A tyrosine on one of the target's strands, with a methionine beside it, marks this site on a LytTR family transcriptional regulator. The site also takes in a group of isoleucines and several lysines and arginines. The binder is an antibody Fv. All structures here are computed, so every effect on binding is a prediction rather than a measurement.

Target: MKIEMNINPDAEEKITVSAKQMTPELTEFIQEVEYRFNKPRFNGKLNDHVYPIDLQNVVQFIVIDKIVHAITAKNQQLVMSERLYQIEDSVGQQFVRISKSEIINLEFIDHLKLEPNGMVKLYMKNGNVTYASRRYLKTIKERLSL

Starting design: VH: QVQLQESGPGLVKPSETLSLTCTVSGFSVDEGFLHWVRQAPGKGLEWLGVIDEDGYASYNTPFTSRLTISVDTSKNQFSLKLSSVTAADTAVYYCARFNPIDGFHWGQGTLVTVSS VL: EIVLTQSPDFQSVTPKEKVTITCRASQSVGYDLHWYQQKPDQSPKLLIKHTSTLVSGIPSRFSGSGSGTDFTLTINSLEAEDAATYYCQQTYNFPWTFGQGTKLEIK

Predicted structure:
């Protein structure tokens, strides 16, 4: 693949991809580039203080009382103004929806347990334990290569 | 804010079906996991079962033949039916929503007495 | 089914003293053990989740420890308002189960 660069003070800030057809590998690459340069900037509130959210430190996003909370690796709860769907659309492939009310960070899964009743129990590295609904089970298994 | 309230008859005759409804607000019944727990007078807590957001229920082993938990999304309610009741089923019945951060958010409980 | 056995069933305690309540599981539950407080005519209230994590708003005199099959709830410097019944609960396997309870009274 040929790489071309146009570096000068007057250049438009852009990345251009030229290819004869779209492939799964190219789709993944484009998604990675888009995430890296256009990362969402979220803020979370704790006790009247507003903090920028470091997505690498977020274990889960969960709806409590109709409000989305970001739960950190140290178990801080940061109140967010965004809806869960907005967060899902903005975050990278590191995050996966596990229920109508919860998104988790795959990097923070310690292990999982398959319940006899068909539920999936997820043990998170910060000590939290949660459940995936059956609807999302196929997606979770694909993301974890199960 | 999340609220759960149990309702139903306070008295049920032996061999009949105990039927309770939990009306919820602050969340939708198809969001999360909803539980029934009971407590016989002067006794400890007993977990009865759970229903997930897709309507799939799981029951405590002694109750698998007698217990039905169901959801009515149009009324934002979920319910319990326990068939063939005896005096041993006399208890305060709680509905609850499990939140992995805060644990159970409990209803106020309703006493059901099984008496001939 | 996982049986949780608490000890003692009942304890009468002087204010300001340390109280220890144990919970023994019939098989390992890892760290999936939680502690609840229940006062008369009230719903249970979560104190400690996952063995040792204090729930927000719960006084720091409460602590939990243990793993596997043996767990302890500790109340350092008992207050009068701590008179209640305490339950352990496991969430390792369905069916979820509770201990039989420990009633604390103030002398």

H: and L: mark the antibody's heavy and light chains, each numbered sequentially. Target residues, such as that tyrosine, Y131, have no prefix. Each variant is made from and compared with the working design, the best so far.

What happens with H:F33N and L:N93K? H:F33 rests against M119 and Y131, while L:N93 hydrogen-bonds to K113.

Prediction: Affinity is expected to stay about the same. H:N33 makes no lasting contact and L:K93 only grazes K113, so neither original contact appears essential. The starting design stays.

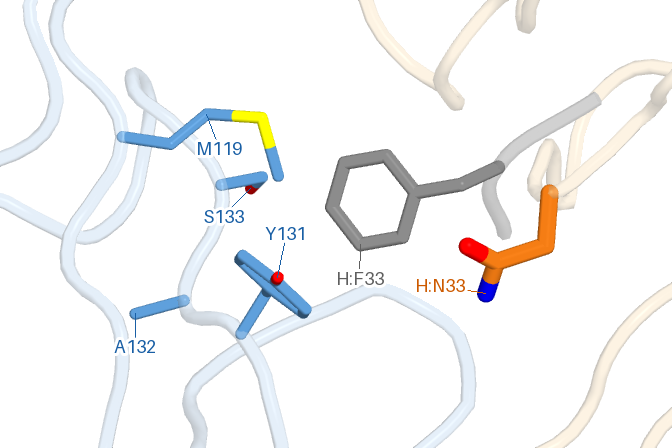
H:F33N beside M119 and Y131, with the old side chain gray, the new one orange and target residues blue. These views use one predicted model apiece and draw its polar contacts as dashes; a bond that most other predictions lack is treated as absent in the text.

What about H:F33L, at the same spot by M119 and Y131, with L:T91I? The backbone of L:T91 hydrogen-bonds to K121.

Prediction: Little difference in affinity is expected, and neither change is kept. Leucine covers both of the ring's partners, and the bond to K121 survives, as a main-chain bond can when the side chain is replaced.

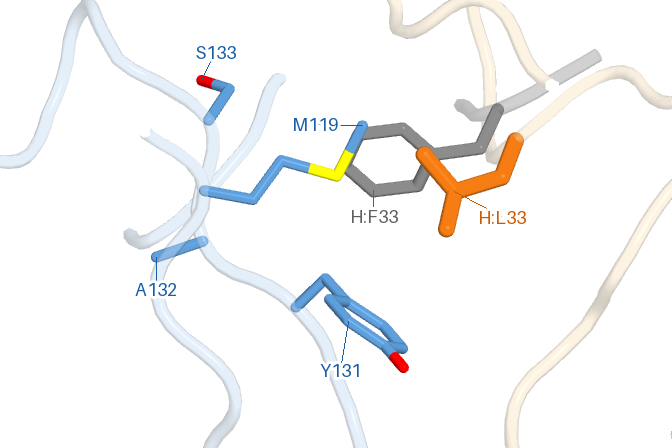
H:F33L near M119 and Y131.

How do L:Y92H and L:F94Q fare? L:Y92 lies against K113 and bonds through its backbone to K113 and K121. L:F94 touches E115, N117, M119 and Y131.

Prediction: The pair is expected to leave affinity much as it is, and is set aside. Histidine retains only the backbone bond to K113, and glutamine just brushes E115 and M119. This edge of the interface seems tolerant.

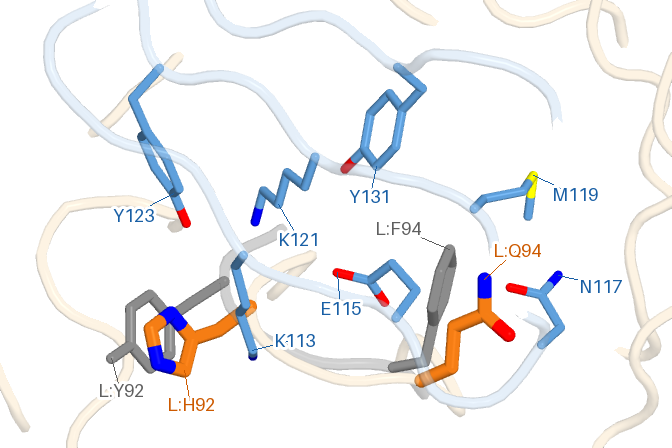
L:Y92H and L:F94Q with K113, E115, M119 and K121.

What follows from H:S58F with L:Y92F? H:S58 touches and hydrogen-bonds to N117, and L:Y92 meets K113 and K121.

Prediction: Expected affinity holds level, so the working design stands. H:F58 contacts N117 without the hydrogen bond, while L:F92 still leans on K113 and bonds to K121. Neither hydroxyl seems necessary.

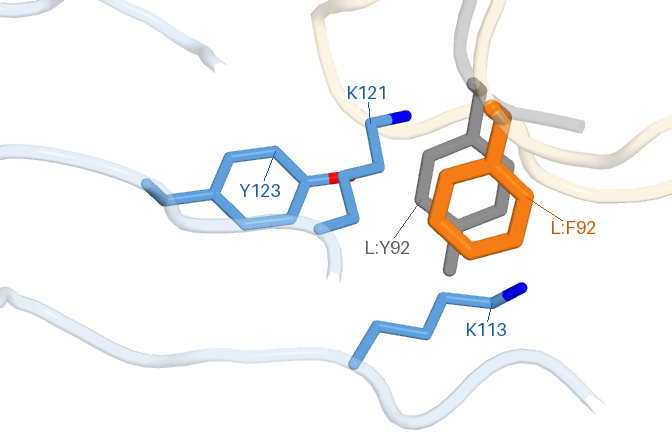
L:Y92F near K113, K121 and Y123.

And if L:Y92R, by those same lysines, comes with H:I101Q? H:I101 nestles among I62, I64, I71 and Q77.

Prediction: This variant is expected to reduce affinity greatly and is dropped. Glutamine keeps Q77 and bonds to N128 but leaves the isoleucines, and arginine keeps only a backbone bond to K113. Lost hydrophobic packing is a plausible cause, though positive charge added near lysines may contribute.

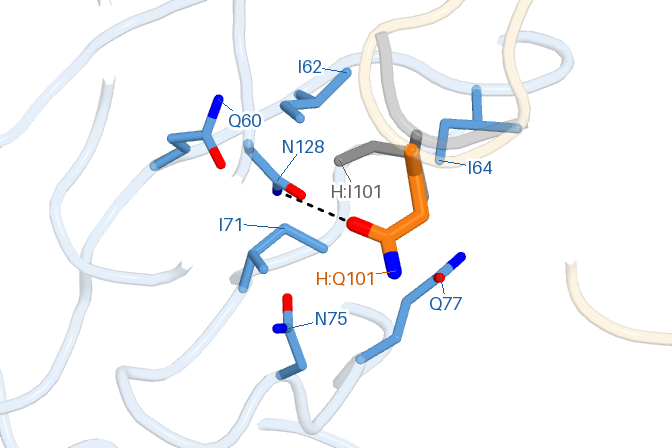
H:I101Q among I62, I64, I71, Q77 and N128.

What if H:I101V, in that isoleucine patch, accompanies H:D54R? H:D54 lies against R135, forming a salt bridge and a hydrogen bond to its backbone.

Prediction: Together they are expected to reduce affinity sharply, and neither is kept. Valine reaches only I62. H:R54 touches R134 and R135, but the bridge and bond are gone. Both the smaller hydrophobe and the reversed charge could be costly.

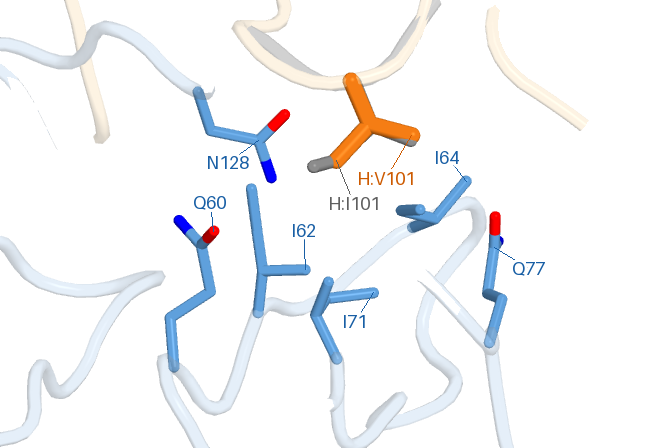
H:I101V with I62, I64, I71 and Q77.

What do H:N99M and L:D32R do? H:N99 skims I62 and I64. L:D32 forms a salt bridge with K121, and touches and hydrogen-bonds to Y123.

Prediction: They are expected to reduce affinity severely and are discarded. The model cannot place this antibody reliably, so its contacts are unknown. Repulsion between L:R32 and K121 is a reasonable guess, but the methionine cannot be excluded.

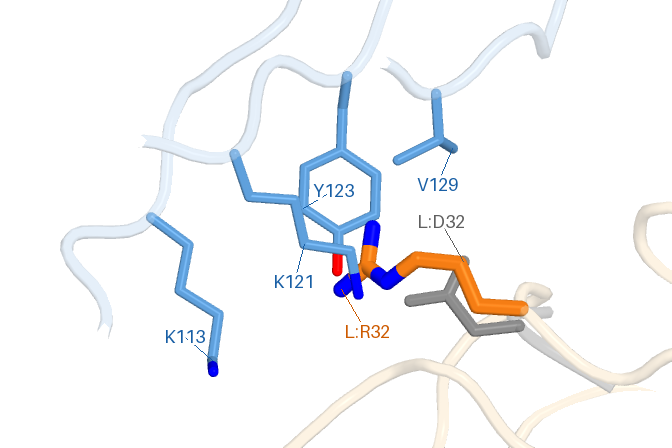
L:D32R laid onto the working design's pose, near K113, K121 and Y123.

How about H:D54Q with H:N99Y? The aspartate pairs with R135, while the asparagine hardly reaches I62 and I64.

Prediction: The combination is expected to reduce affinity, and the working design stays. H:Y99 contacts I64 and bonds to the backbone of V63. H:Q54 touches R134 instead of R135, and neighboring H:E53 loses S99 and K100. Those losses may outweigh what the tyrosine adds.

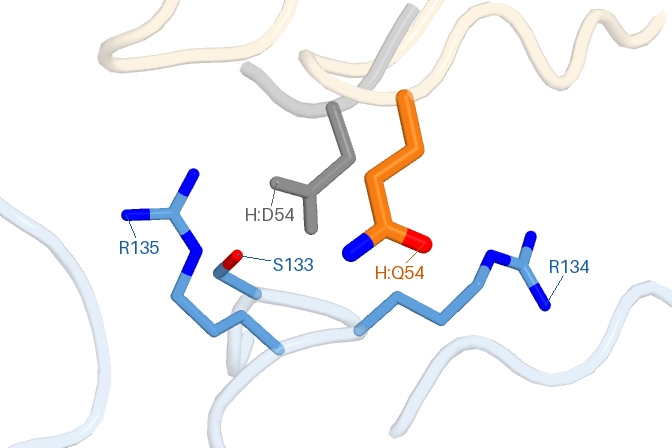
H:D54Q beside S133, R134 and R135.

Where do H:D30S, H:E53R and H:I101Y lead? H:D30 forms a salt bridge with K100, H:E53 touches S99 and bonds to S133 and the K100 backbone, and H:I101 occupies the isoleucine patch.

Prediction: The set is expected to reduce affinity by a wide margin and is dropped. H:R53 finds new partners, including a salt bridge with E102, but H:S30 loses K100, H:Y101 retains only I71 and Q77, and H:D54 shifts from R135 to R134. Poorer coverage of the patch and the removal of acids near K100 may both matter.

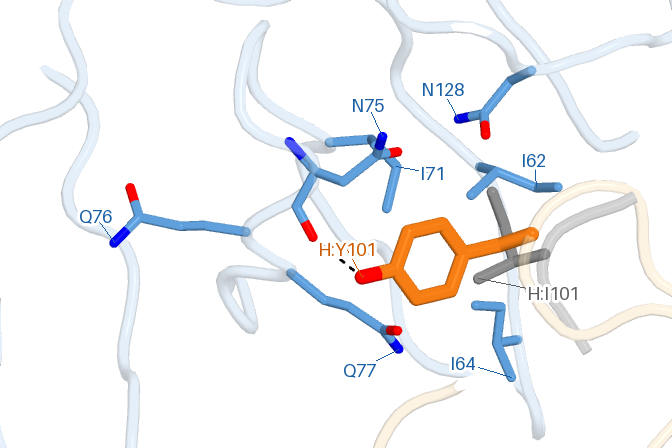
H:I101Y with I62, I64, I71 and Q77.

What would you expect from H:V50E, L:F94K and L:W96F? H:V50 grazes M119, L:F94 spans E115, N117, M119 and Y131, and L:W96 rests on Y131.

Prediction: No real shift in affinity is expected, and nothing carries forward. H:E50 and L:K94 make no stable contact, and L:F96 scarcely meets Y131. The contacts do not explain why so much packing can go at so little cost.

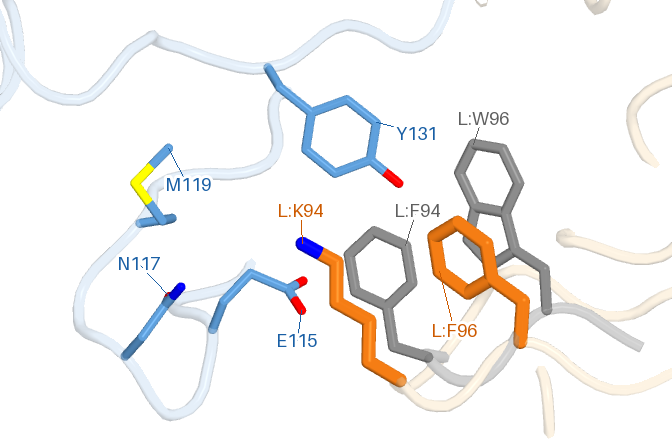
L:F94K and L:W96F near E115, N117, M119 and Y131.

How does the antibody take H:G26E and L:T91N? H:G26 lies at the fringe of D65 and K66, and L:T91 has its backbone bond to K121.

Prediction: Affinity is expected to remain similar, so the working design is unchanged. Glutamate forms a salt bridge with K66, and L:N91 adds a backbone bond to Y131. Such polar contacts may only repay the cost of displacing water.

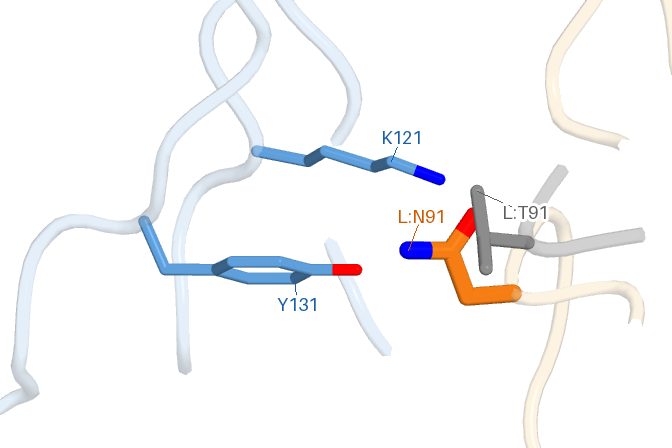
L:T91N beside K121 and Y131.

What comes of pairing H:F33L with H:F98Y? H:F33 covers M119 and Y131, whereas H:F98 has no persistent target contact.

Prediction: This pair is expected to enhance affinity greatly, and both changes enter the working design. H:L33 and H:Y98 each press against Y131, H:D30 gains contacts with K100 and S101, and H:E31 reaches V63. Since the earlier variant containing H:F33L is neutral, the added hydroxyl is a likely contributor, though the changes may act together.

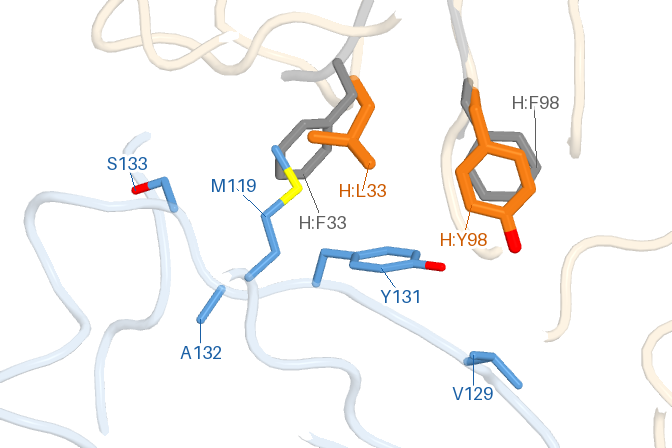
H:F33L and H:F98Y with M119, V129 and Y131.

From here, what do H:E31D, H:I101Y and L:F94R bring? H:E31 touches V63 and D65 and bonds to the backbones of D65 and K66. H:I101 meets I62, I64 and I71, and L:F94 contacts E115, N117, M119 and Y131.

Prediction: These changes are expected to reduce affinity steeply and are left behind. H:D31 bonds to S101 instead, H:Y101 misses I64, and L:R94 only brushes E115 and N117. Tyrosine may fit the patch poorly, and aspartate may be too short to reach the D65 loop.

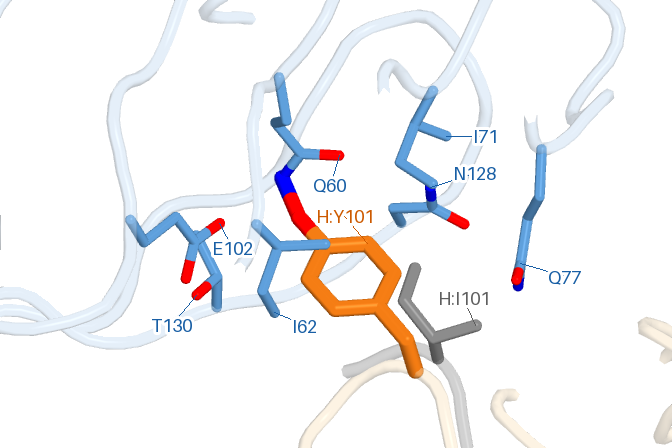
H:I101Y near I62, I71 and Q77.

What is the effect of H:D52N with H:Y56D? H:D52 touches M119, while H:Y56 lies against N117 and R134 and bonds to the N117 backbone.

Prediction: The variant is expected to enhance affinity and becomes the working design. H:N52 keeps M119 and adds a hydrogen bond to S133. H:D56 touches M119 and engages R134 through a salt bridge and a bond to its backbone. Moving the negative charge along the loop plausibly suits this basic stretch.

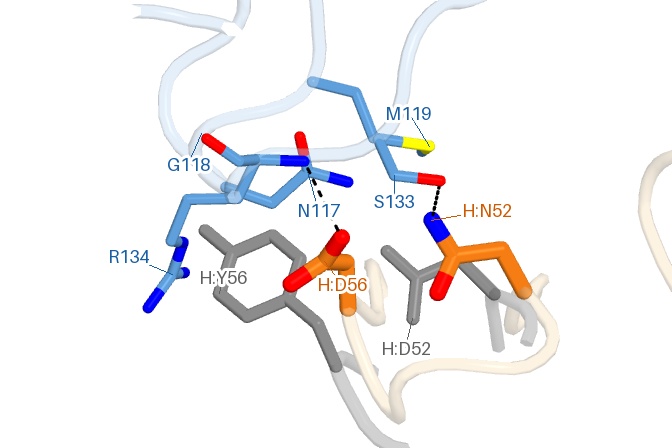
H:D52N and H:Y56D with M119, S133 and R134.

What about H:E53R and H:A57L? H:E53 now rests on K100 and bonds to its backbone, and the backbone of H:A57 bonds to N117.

Prediction: Expected affinity is about unchanged, and neither is adopted. H:L57 preserves its bond. H:R53 still touches K100 but brings like charge close to K100 and R135, and H:D56 loses its salt bridge. New bonds from H:D54 and H:D56 to S133 may compensate.

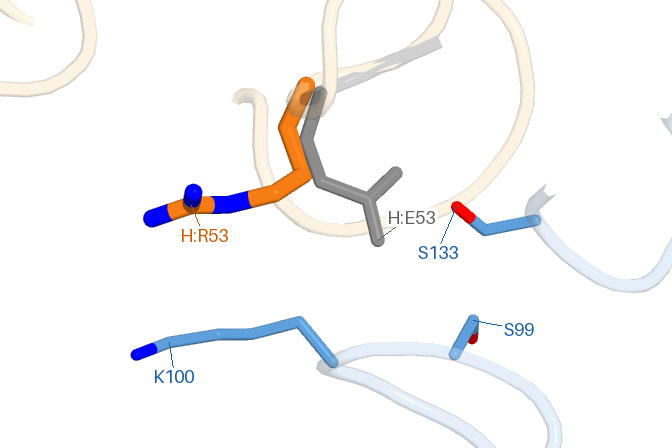
H:E53R beside S99, K100 and S133.

And H:E53D, again next to K100, together with H:R97Q? H:R97 forms a salt bridge with D65.

Prediction: The two are expected to have little effect on affinity, so the working design stands. H:D53 holds K100 and bonds to S133, while H:Q97 lets go of the target. Either the D65 bridge is worth little or the new bonds offset its loss.

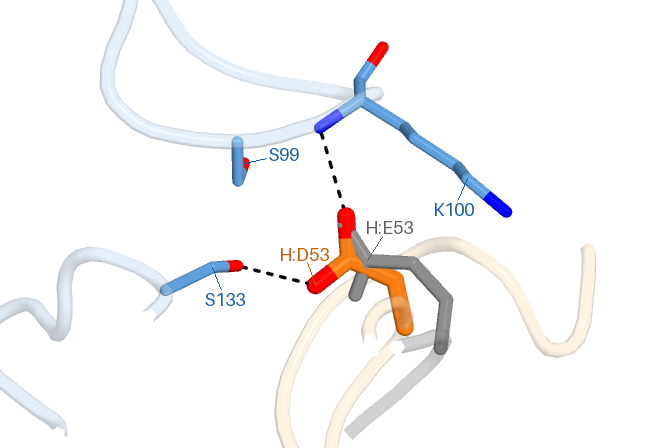
H:E53D near S99, K100 and S133.

How do H:A57S, H:S58F and H:N99H turn out? H:A57 has its backbone bond to N117, H:S58 now only skims N117, and H:N99 grazes I64.

Prediction: The three are expected to enhance affinity, and all are kept. H:S57 preserves the bond, H:F58 meets P116, and H:H99 settles against I62 and I64 while bonding to the V63 backbone. The added packing may outweigh the salt bridges lost at H:D56 and H:R97, but no single change can be credited.

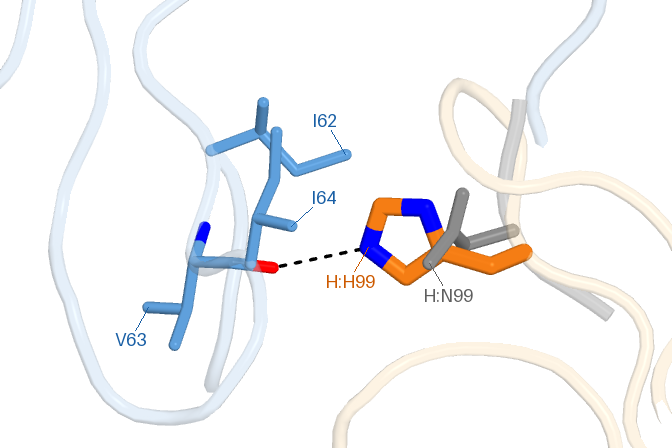
H:N99H with I62, V63 and I64.

This is the best design overall. It carries H:F33L, H:D52N, H:Y56D, H:A57S, H:S58F, H:F98Y and H:N99H with the original light chain. Together these changes are expected to enhance affinity greatly over the start, and the interface is modeled with confidence.

Final design: VH: QVQLQESGPGLVKPSETLSLTCTVSGFSVDEGLLHWVRQAPGKGLEWLGVINEDGDSFYNTPFTSRLTISVDTSKNQFSLKLSSVTAADTAVYYCARYHPIDGFHWGQGTLVTVSS VL: EIVLTQSPDFQSVTPKEKVTITCRASQSVGYDLHWYQQKPDQSPKLLIKHTSTLVSGIPSRFSGSGSGTDFTLTINSLEAEDAATYYCQQTYNFPWTFGQGTKLEIK

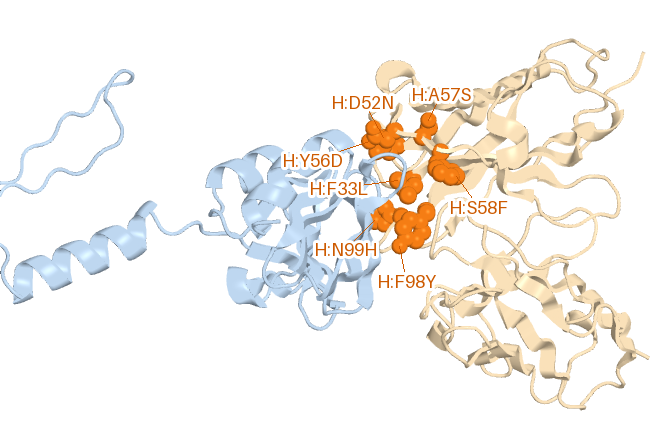
The whole final complex, with the target pale blue, the binder pale orange and side chains that differ from the start as orange spheres.

So what does this target want? At I62, I64 and I71, the predictions favor isoleucine at H:101, supported by H:P100 and by a histidine at H:99 that both packs and hydrogen-bonds. Around Y131 they favor H:L33 together with H:Y98, which in the final model also bonds to the V129 backbone. The basic residues suit acidic partners, chiefly H:D54 at R135 and L:D32 at K121. The favored heavy-chain loop also places H:N52 by S133, H:D56 by R134 and H:F58 on P116.

The predictions argue against a smaller, polar or aromatic replacement for H:I101, and against giving up the acids at H:54 and L:32, although each of those changes comes in company with others. They are more permissive at H:53 and from L:91 to L:94, where contacts often come and go with little effect on predicted affinity.